User: What chemical problem does this site on the Rieske domain-containing protein from Bergeyella cardium pose for a 93-residue minibinder?
Target: MSCFPKQYINFNLDLNFPSYNSLQHAGNWLYIDIDGSGTKGVIIYNKGTEFKIYDRNAPHLCPDENTTLEVIRDSSGFNKIHCKKDNSEWLLETGEPLKNTQVPPKTYRYTFENNILTVYN
Starting binder: NNEKEEKKSSKLAGLIKTLEELVNRAVKKHKDESKRRRLRRKLERLKEAFKEGDYEAARDAFLMVLVFLQDKIGVSASVIRVFKRALTEILSQ

Computed backbone of the complex, before any changes:
């Protein structure tokens, strides 16, 4: 917690753009690493009823090259968030910790209007 | 057919493993030994039903684990719905 980096989060995505178009559909996710998306970028997941926007810095570890959170798909078809450093895992859909951590990923607020997703902290 | 059944079995095995991970994490947080023991016993019944190839018993046992996680351990409804949806999708194949 004390070494979690200070993040400045403030960016917009126009979901009509081909690069972001898939985020319009429930079940889809993307990595977003642009100006205003923090030191390691974010994961954006369309849950259908809402978006989930997770910081890619592991919430329980000091940052290094192996602590960038990634999305993986397991053999049963589950999407999970995974950290290489300690094999910690979370459910992508909810952020619920599954193993090697009790701390969910950091999340960010957003507005969604006229197909423009605005993410901020 | 056989290929379809093998894929269903493989997916269900993976789902049960993910459920076990949640169970293990949840019991670490819970101090009530009786609840921890009851939950682990329910998980073992699920694993036995699956090993025997009894998918109806495995489904029922899986749901009993979810009910216990929600009602006795306090796992959120949104997490429970994720697992229920995954179970239903796998077994409907």
């Amino acid at each position: 917690m004390s070494c979690f980096p200070k993040q400045y989060i403030n960016f917009n995505l126009d979901l009509n753009f081909p690069s972001y178009n898939s985020l319009q559909h429930a079940g889809n996710w993307l990595y977003i690493d642009i100006d205003g998306s923090g030191t390691k970028g974010v994961i954006i997941y369309n849950k259908g009823t809402e978006f989930k926007i997770y910081d890619r810095n592991a919430p329980h570890l000091c940052p290094d090259e192996n602590t960038t959170l990634e999305v993986i798909r397991d053999s049963s078809g589950f999407n999970k968030i995974h950290c290489k450093k300690d094999n910690s895992e979370w459910l992508l859909e909810t952020g619920e910790p599954l193993k090697n951590t009790q701390v969910p990923p950091k999340t960010y607020r957003y507005t969604f209007e006229n197909n423009i997703l605005t993410v901020y902290n | 057919n056989n290929e379809k059944e093998e894929k269903k079995s493989s997916k269900l095995a993976g789902l049960i493993k993910t459920l076990e991970e949640l169970v293990n994490r949840a019991v670490k947080k819970h101090k009530d030994e009786s609840k921890r023991r009851r939950l682990r016993r329910k998980l073992e019944r699920l694993k036995e039903a699956f090993k025997e190839g009894d998918y109806e018993a495995a489904r029922d046992a899986f749901l009993m684990v979810l009910v216990f996680l929600q009602d006795k351990i306090g796992v959120s409804a949104s997490v429970i719905r994720v697992f229920k949806r995954a179970l239903t999708e796998i077994l409907s194949q």

Expert: The site mixes greasy and charged surfaces. The target's Phe78 and Leu91, on strands, and Leu98, in a loop, lie among Asp74, Lys80, Glu93 and Glu96. The binder's helices 1 and 4 face the task of covering hydrophobic groups without stranding polar ones. Every structure and binding effect here is computed, not measured.

User: The starting binder is our reference. Its Thr18, on helix 1, hydrogen-bonds to the target's Asp74 and Lys80 and rests against Phe78 and Leu98. What does T18W do?

Expert: The design is predicted to bind far worse, and no reliable pose emerges. Tryptophan removes the hydroxyl and probably needs more room than this spot offers.

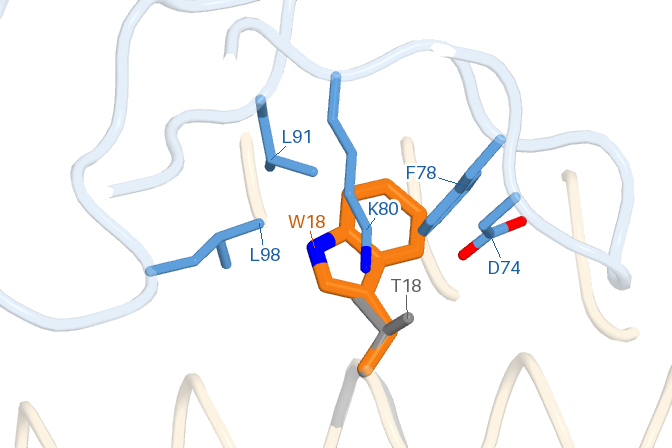
T18W, overlaid on the earlier pose, with the old side chain gray, the new one orange and the target's Asp74, Phe78, Lys80, Leu91 and Leu98 blue. Here and below, any dashes link polar atoms that lie close in one sampled model; the discussion ignores those that don't recur across predictions.

User: On helix 4, the binder's Phe83 lies against the target's Phe78. What about F83M?

Expert: Predicted binding is worse. Methionine still reaches Phe78, and the binder's Val79 gains contact with the target's Leu91, but a flexible chain may cover Phe78 less well than a ring.

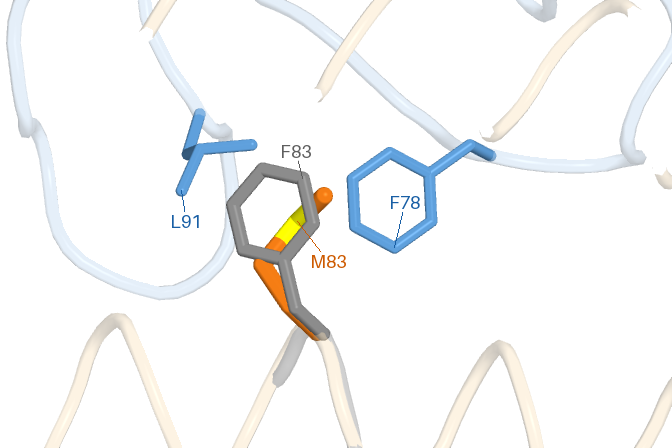
F83M with the target's Phe78 and Leu91.

User: Further along helix 4, Ile90 only grazes the target's Ser76. And I90Q?

Expert: This design is expected to bind worse. Glutamine hydrogen-bonds to the Ser76 backbone, so the contacts alone don't explain the loss.

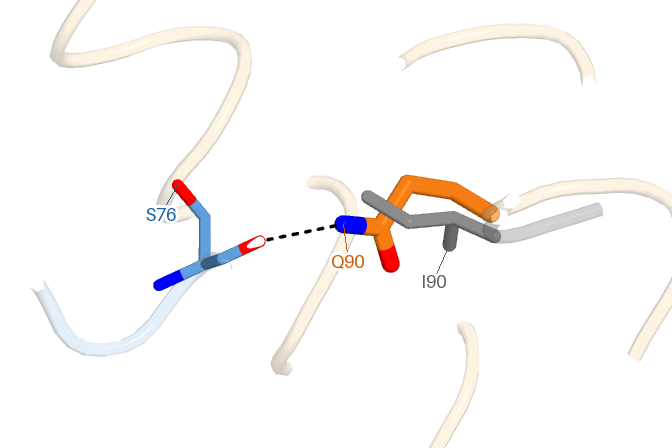
I90Q with the target's Ser76.

User: Leu22, on helix 1, sits against the target's Leu98. How does L22Y fare?

Expert: It is predicted to bind far worse, with no dependable placement on the target. A rigid aromatic ring may fit poorly where leucine meets leucine.

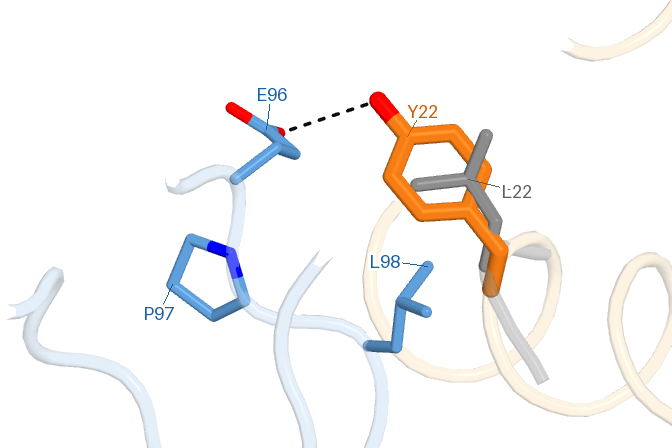
L22Y with the target's Glu96, Pro97 and Leu98.

User: The binder's Val82, on helix 4, touches the target's Phe78 and Glu93. What follows from V82M?

Expert: Modelled binding is far worse. The pose becomes uncertain, leaving no trustworthy contacts to explain why.

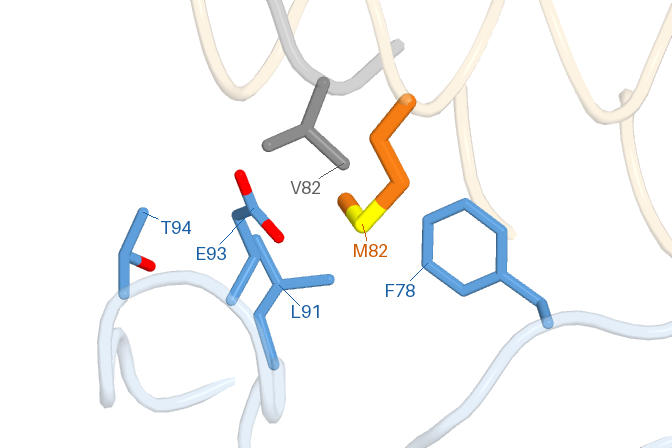
V82M with the target's Phe78, Leu91, Glu93 and Thr94.

User: A turn earlier, the binder's Val79 meets the target's Thr94 and Glu96. What about V79M?

Expert: The prediction is far worse binding, again without a convincing pose. A longer greasy chain probably suits these polar neighbors badly.

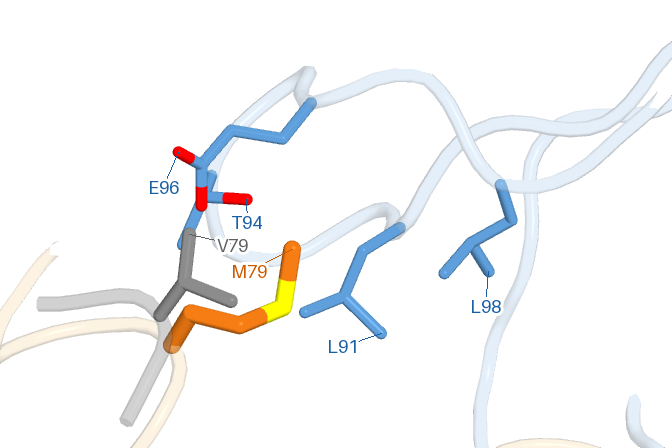
V79M with the target's Leu91, Thr94, Glu96 and Leu98.

User: Back at the binder's Phe83, which contacts the target's Phe78, what does F83I do?

Expert: It is predicted to bind worse, and its placement is unreliable. Both aliphatic replacements fall short, suggesting that the ring's flat face matters.

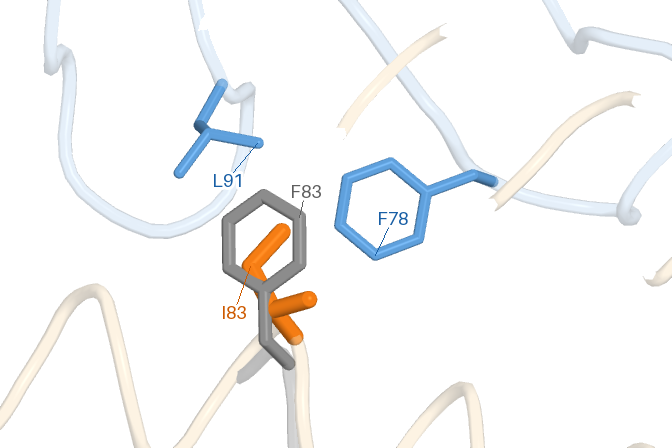
F83I with the target's Phe78 and Leu91.

User: Arg25, on helix 1, forms a salt bridge with the target's Glu96, hydrogen-bonds to Gln102 and the Pro97 backbone, and leans on Leu98. And R25M?

Expert: This design is predicted to bind better and becomes the reference. Methionine gives up those polar bonds and settles against the target's Lys99, Thr101 and Gln102. Exposed salt bridges often earn little in competition with water, and a neutral chain may sit more comfortably beside Lys99.

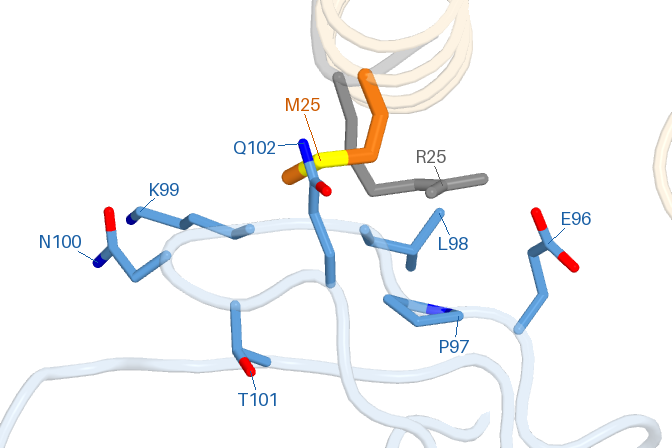
R25M with the target's loop from Glu96 to Gln102.

User: Phe68, on helix 3, has no lasting contact with the target. Does F68V matter?

Expert: Predicted binding is about the same, so the reference stays. Valine makes no steady contact either, consistent with a position outside the interface.

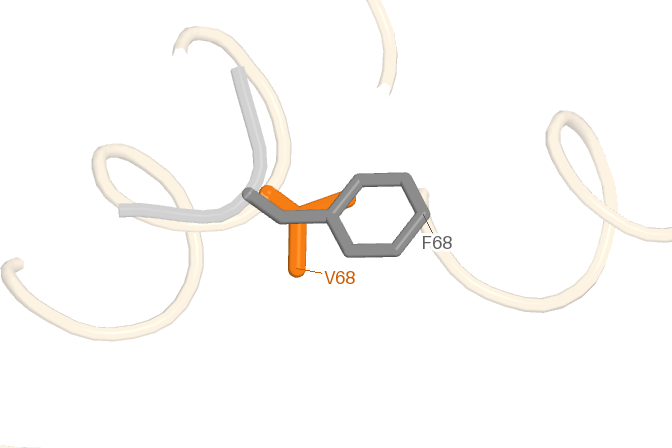
F68V, with no target residue close enough to draw.

User: What about V79T, where the binder's valine rests on the target's Thr94 and Glu96?

Expert: Binding is predicted to be better, and the swap is kept. Threonine hydrogen-bonds to both residues, while the binder's Ser78 gains a hydrogen bond to the target's Lys47. Threonine has nearly valine's shape, so it likely satisfies the polar neighbors without demanding space.

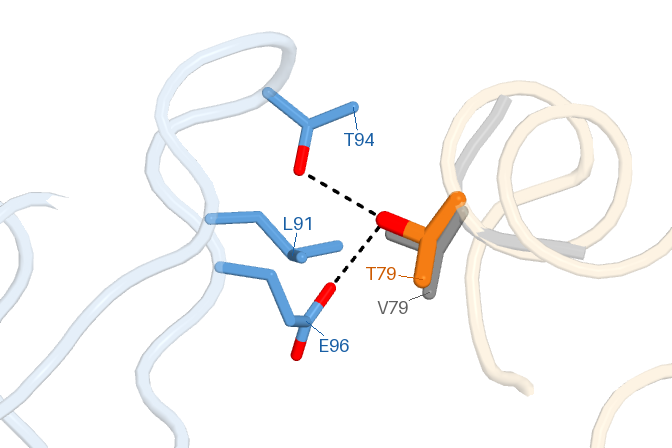
V79T with the target's Leu91, Thr94 and Glu96.

User: The binder's Leu22 now touches the target's Glu96 and Leu98, and its Val82 touches Phe78 and Glu93. What about L22F with V82I?

Expert: The pair is expected to bind far worse. Phe22 keeps only Leu98, while Ile82 adds Leu91. The binder's Glu21 trades its salt bridge with the target's Lys80 for one with Lys99, and hydrogen bonds to the target's Lys47 and Thr94 disappear. The binder may have shifted. A ring at 22 is suspect after L22Y, but the swaps aren't separated.

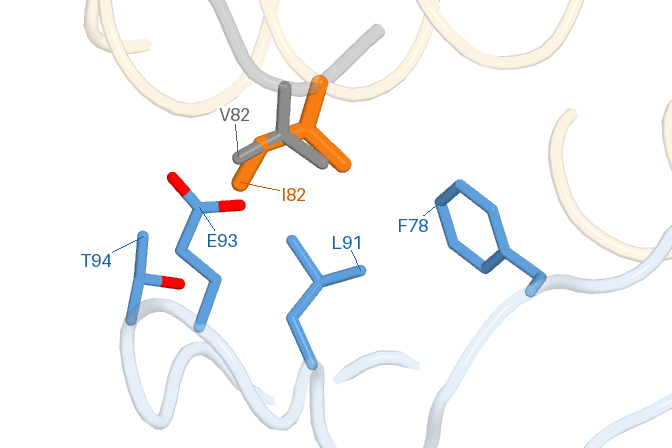
V82I with the target's Phe78, Leu91, Glu93 and Thr94.

User: Next, V82R with I90K? The binder's Val82 lies against the target's Phe78 and Glu93, and its Ile90 skims Ser76.

Expert: Far worse binding is predicted, so neither is kept. Arg82 forms a salt bridge with Glu93 and touches Phe78 and Leu91, Lys90 hydrogen-bonds to the Ser76 backbone, and the binder's Lys11 loses Ser76. Partly burying charges may cost more than these bonds repay, though either swap could be responsible.

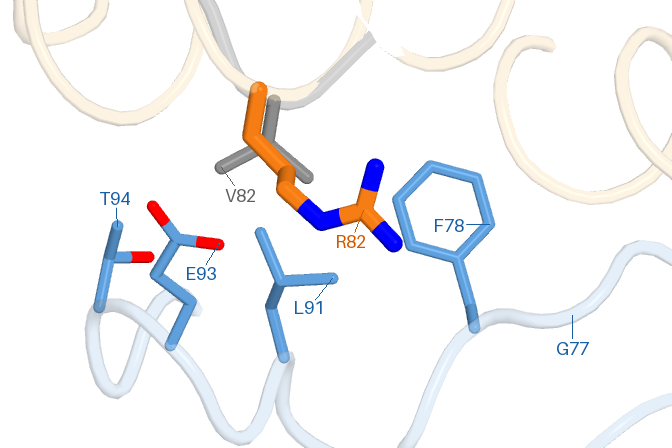
V82R with the target's Gly77, Phe78, Leu91, Glu93 and Thr94.

User: Ala86, on helix 4, touches the target's Phe78. What does A86V do?

Expert: It is predicted to bind better and becomes the reference. Valine likely fills the space beside Phe78 more completely. The binder's Lys11 and Leu15 gain backbone hydrogen bonds with the target's Ser76, although its Thr18 loses the bond to Asp74 and its Glu21 the salt bridge to Lys80.

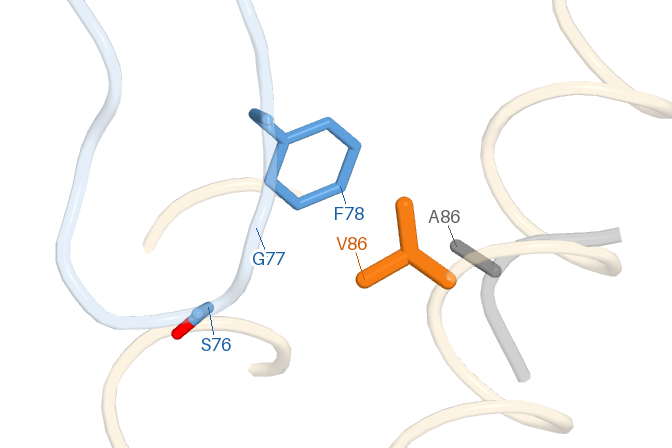
A86V with the target's Ser76, Gly77 and Phe78.

User: On helix 1, Leu15 touches the target's Phe78 and has that Ser76 bond, while Met25 lies along Pro97, Lys99, Thr101 and Gln102. What about L15A with M25I?

Expert: Together they give better predicted binding, and both carry forward. Ala15 keeps the backbone bond but leaves Phe78, and Ile25 only brushes the loop. Meanwhile the binder's Phe83 gains the target's Leu91 and Leu98. Trimming helix 1 may let helix 4 seat more closely, but neither swap can be credited alone.

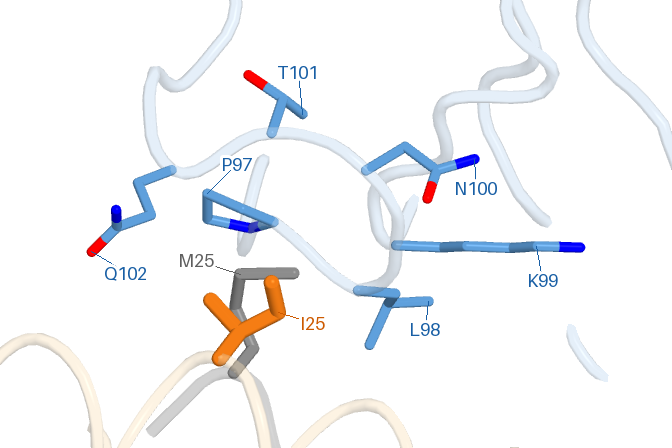
M25I with the target's loop from Pro97 to Gln102.

User: The binder's Val82 now contacts the target's Phe78, Leu91 and Glu93. And V82Y?

Expert: Predicted binding is essentially unchanged, and valine stays. Tyrosine keeps those partners and hydrogen-bonds to the target's Asn79 backbone, perhaps offset by losses such as the binder's Phe83 leaving Leu98. Since a large ring fits in this reference, size alone is a poor explanation for the earlier results at 82.

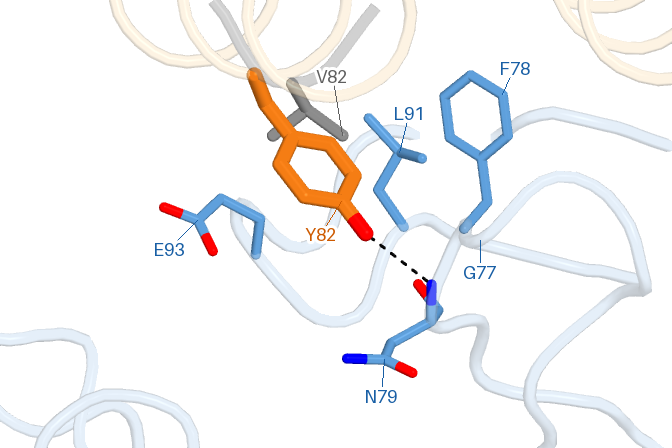
V82Y with the target's Gly77, Phe78, Asn79, Leu91 and Glu93.

User: The binder's Thr79 hydrogen-bonds to the target's Thr94 and Glu96 and touches Leu91, while its Ile90 is just within reach of Ser76. How about T79I with I90V?

Expert: This design is modelled as binding worse. Ile79 touches Thr94 and Glu96 without hydrogen bonds, and Val90 remains marginal. Given V79T, the missing hydroxyl is the likelier cause, though I90V may contribute.

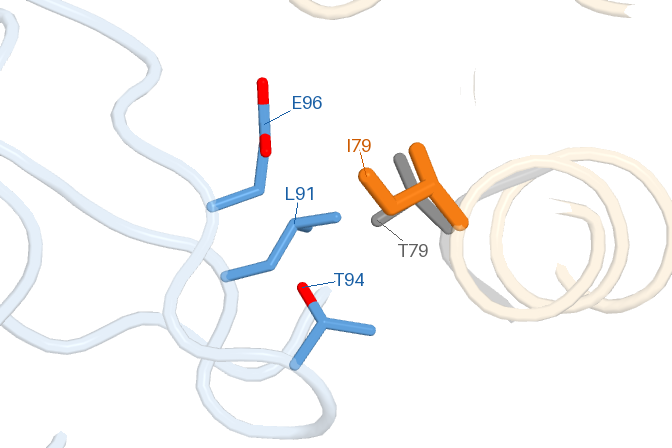
T79I with the target's Leu91, Thr94 and Glu96.

User: Arg85, on helix 4, forms a salt bridge with the target's Glu93. What does R85K do?

Expert: It leaves predicted binding about level, and arginine stays. Lysine finds no steady partner, and the binder's Phe83 loses the target's Leu91. The salt bridge apparently contributes little.

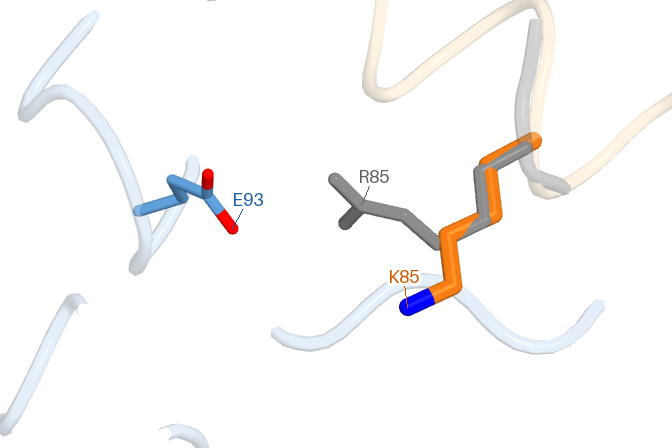
R85K with the target's Glu93.

User: Glu21, on helix 1, sits near the target's like-charged Glu89, and the binder's Val86 rests on Phe78. What about E21Q with V86K?

Expert: The pair is predicted to bind worse. Gln21 removes the repulsion and hydrogen-bonds to the target's Lys80. Lys86 still touches Phe78 and bonds to the Ser76 and Gly77 backbones, but approaches the target's positive Arg73. That repulsion may outweigh the gains, although neither swap is isolated.

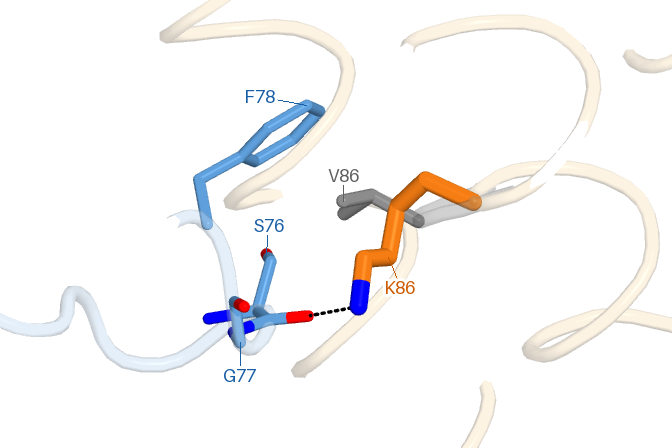
V86K with the target's Ser76, Gly77 and Phe78.

User: Lys29, on helix 1, makes only glancing contact with the target's Gln102. And K29H?

Expert: Binding is expected to stay about the same, so the reference holds. Histidine lies against Gln102 and hydrogen-bonds to it, but such a peripheral bond probably just replaces one with water.

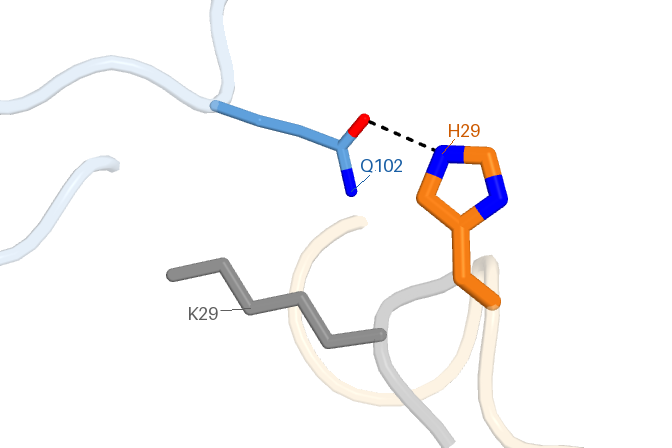
K29H with the target's Gln102.

User: Which design comes out best overall?

Expert: The one carrying L15A, R25I, V79T and A86V relative to the start. It is predicted to bind far better than the starting binder, with a confidently modelled interface.
Final binder: NNEKEEKKSSKLAGAIKTLEELVNIAVKKHKDESKRRRLRRKLERLKEAFKEGDYEAARDAFLMVLVFLQDKIGVSASTIRVFKRVLTEILSQ

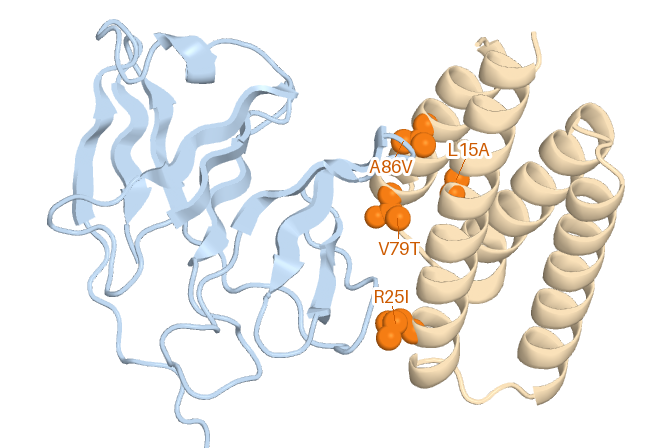
The whole final complex, with the target pale blue, the binder pale orange and side chains that differ from the start as orange spheres.

User: So what does this target want from a binder?

Expert: The predictions favor close hydrophobic cover of the target's Phe78, Leu91 and Leu98. Helix 4 supplies most of it, with an aromatic ring at 83, valine at 86, and valine at 82, where tyrosine is also tolerated. At 79 they favor a small hydroxyl-bearing side chain that bonds to the target's Thr94 and Glu96.

On helix 1, they favor keeping Thr18 beside the target's Phe78 and Lys80, and Leu22 against Leu98. A neutral, hydrophobic side chain suits 25, with alanine at 15 favored in combination with Ile25.

They disfavor bulky rings at the binder's 18 and 22, longer greasy chains at 79, methionine at 82, losing the ring at 83 and, less certainly, positive charges at 82 or 86. Polar contacts at the rim, as at 29, 85 and 90, bring no clear predicted gain, so fit around the hydrophobic patch comes first.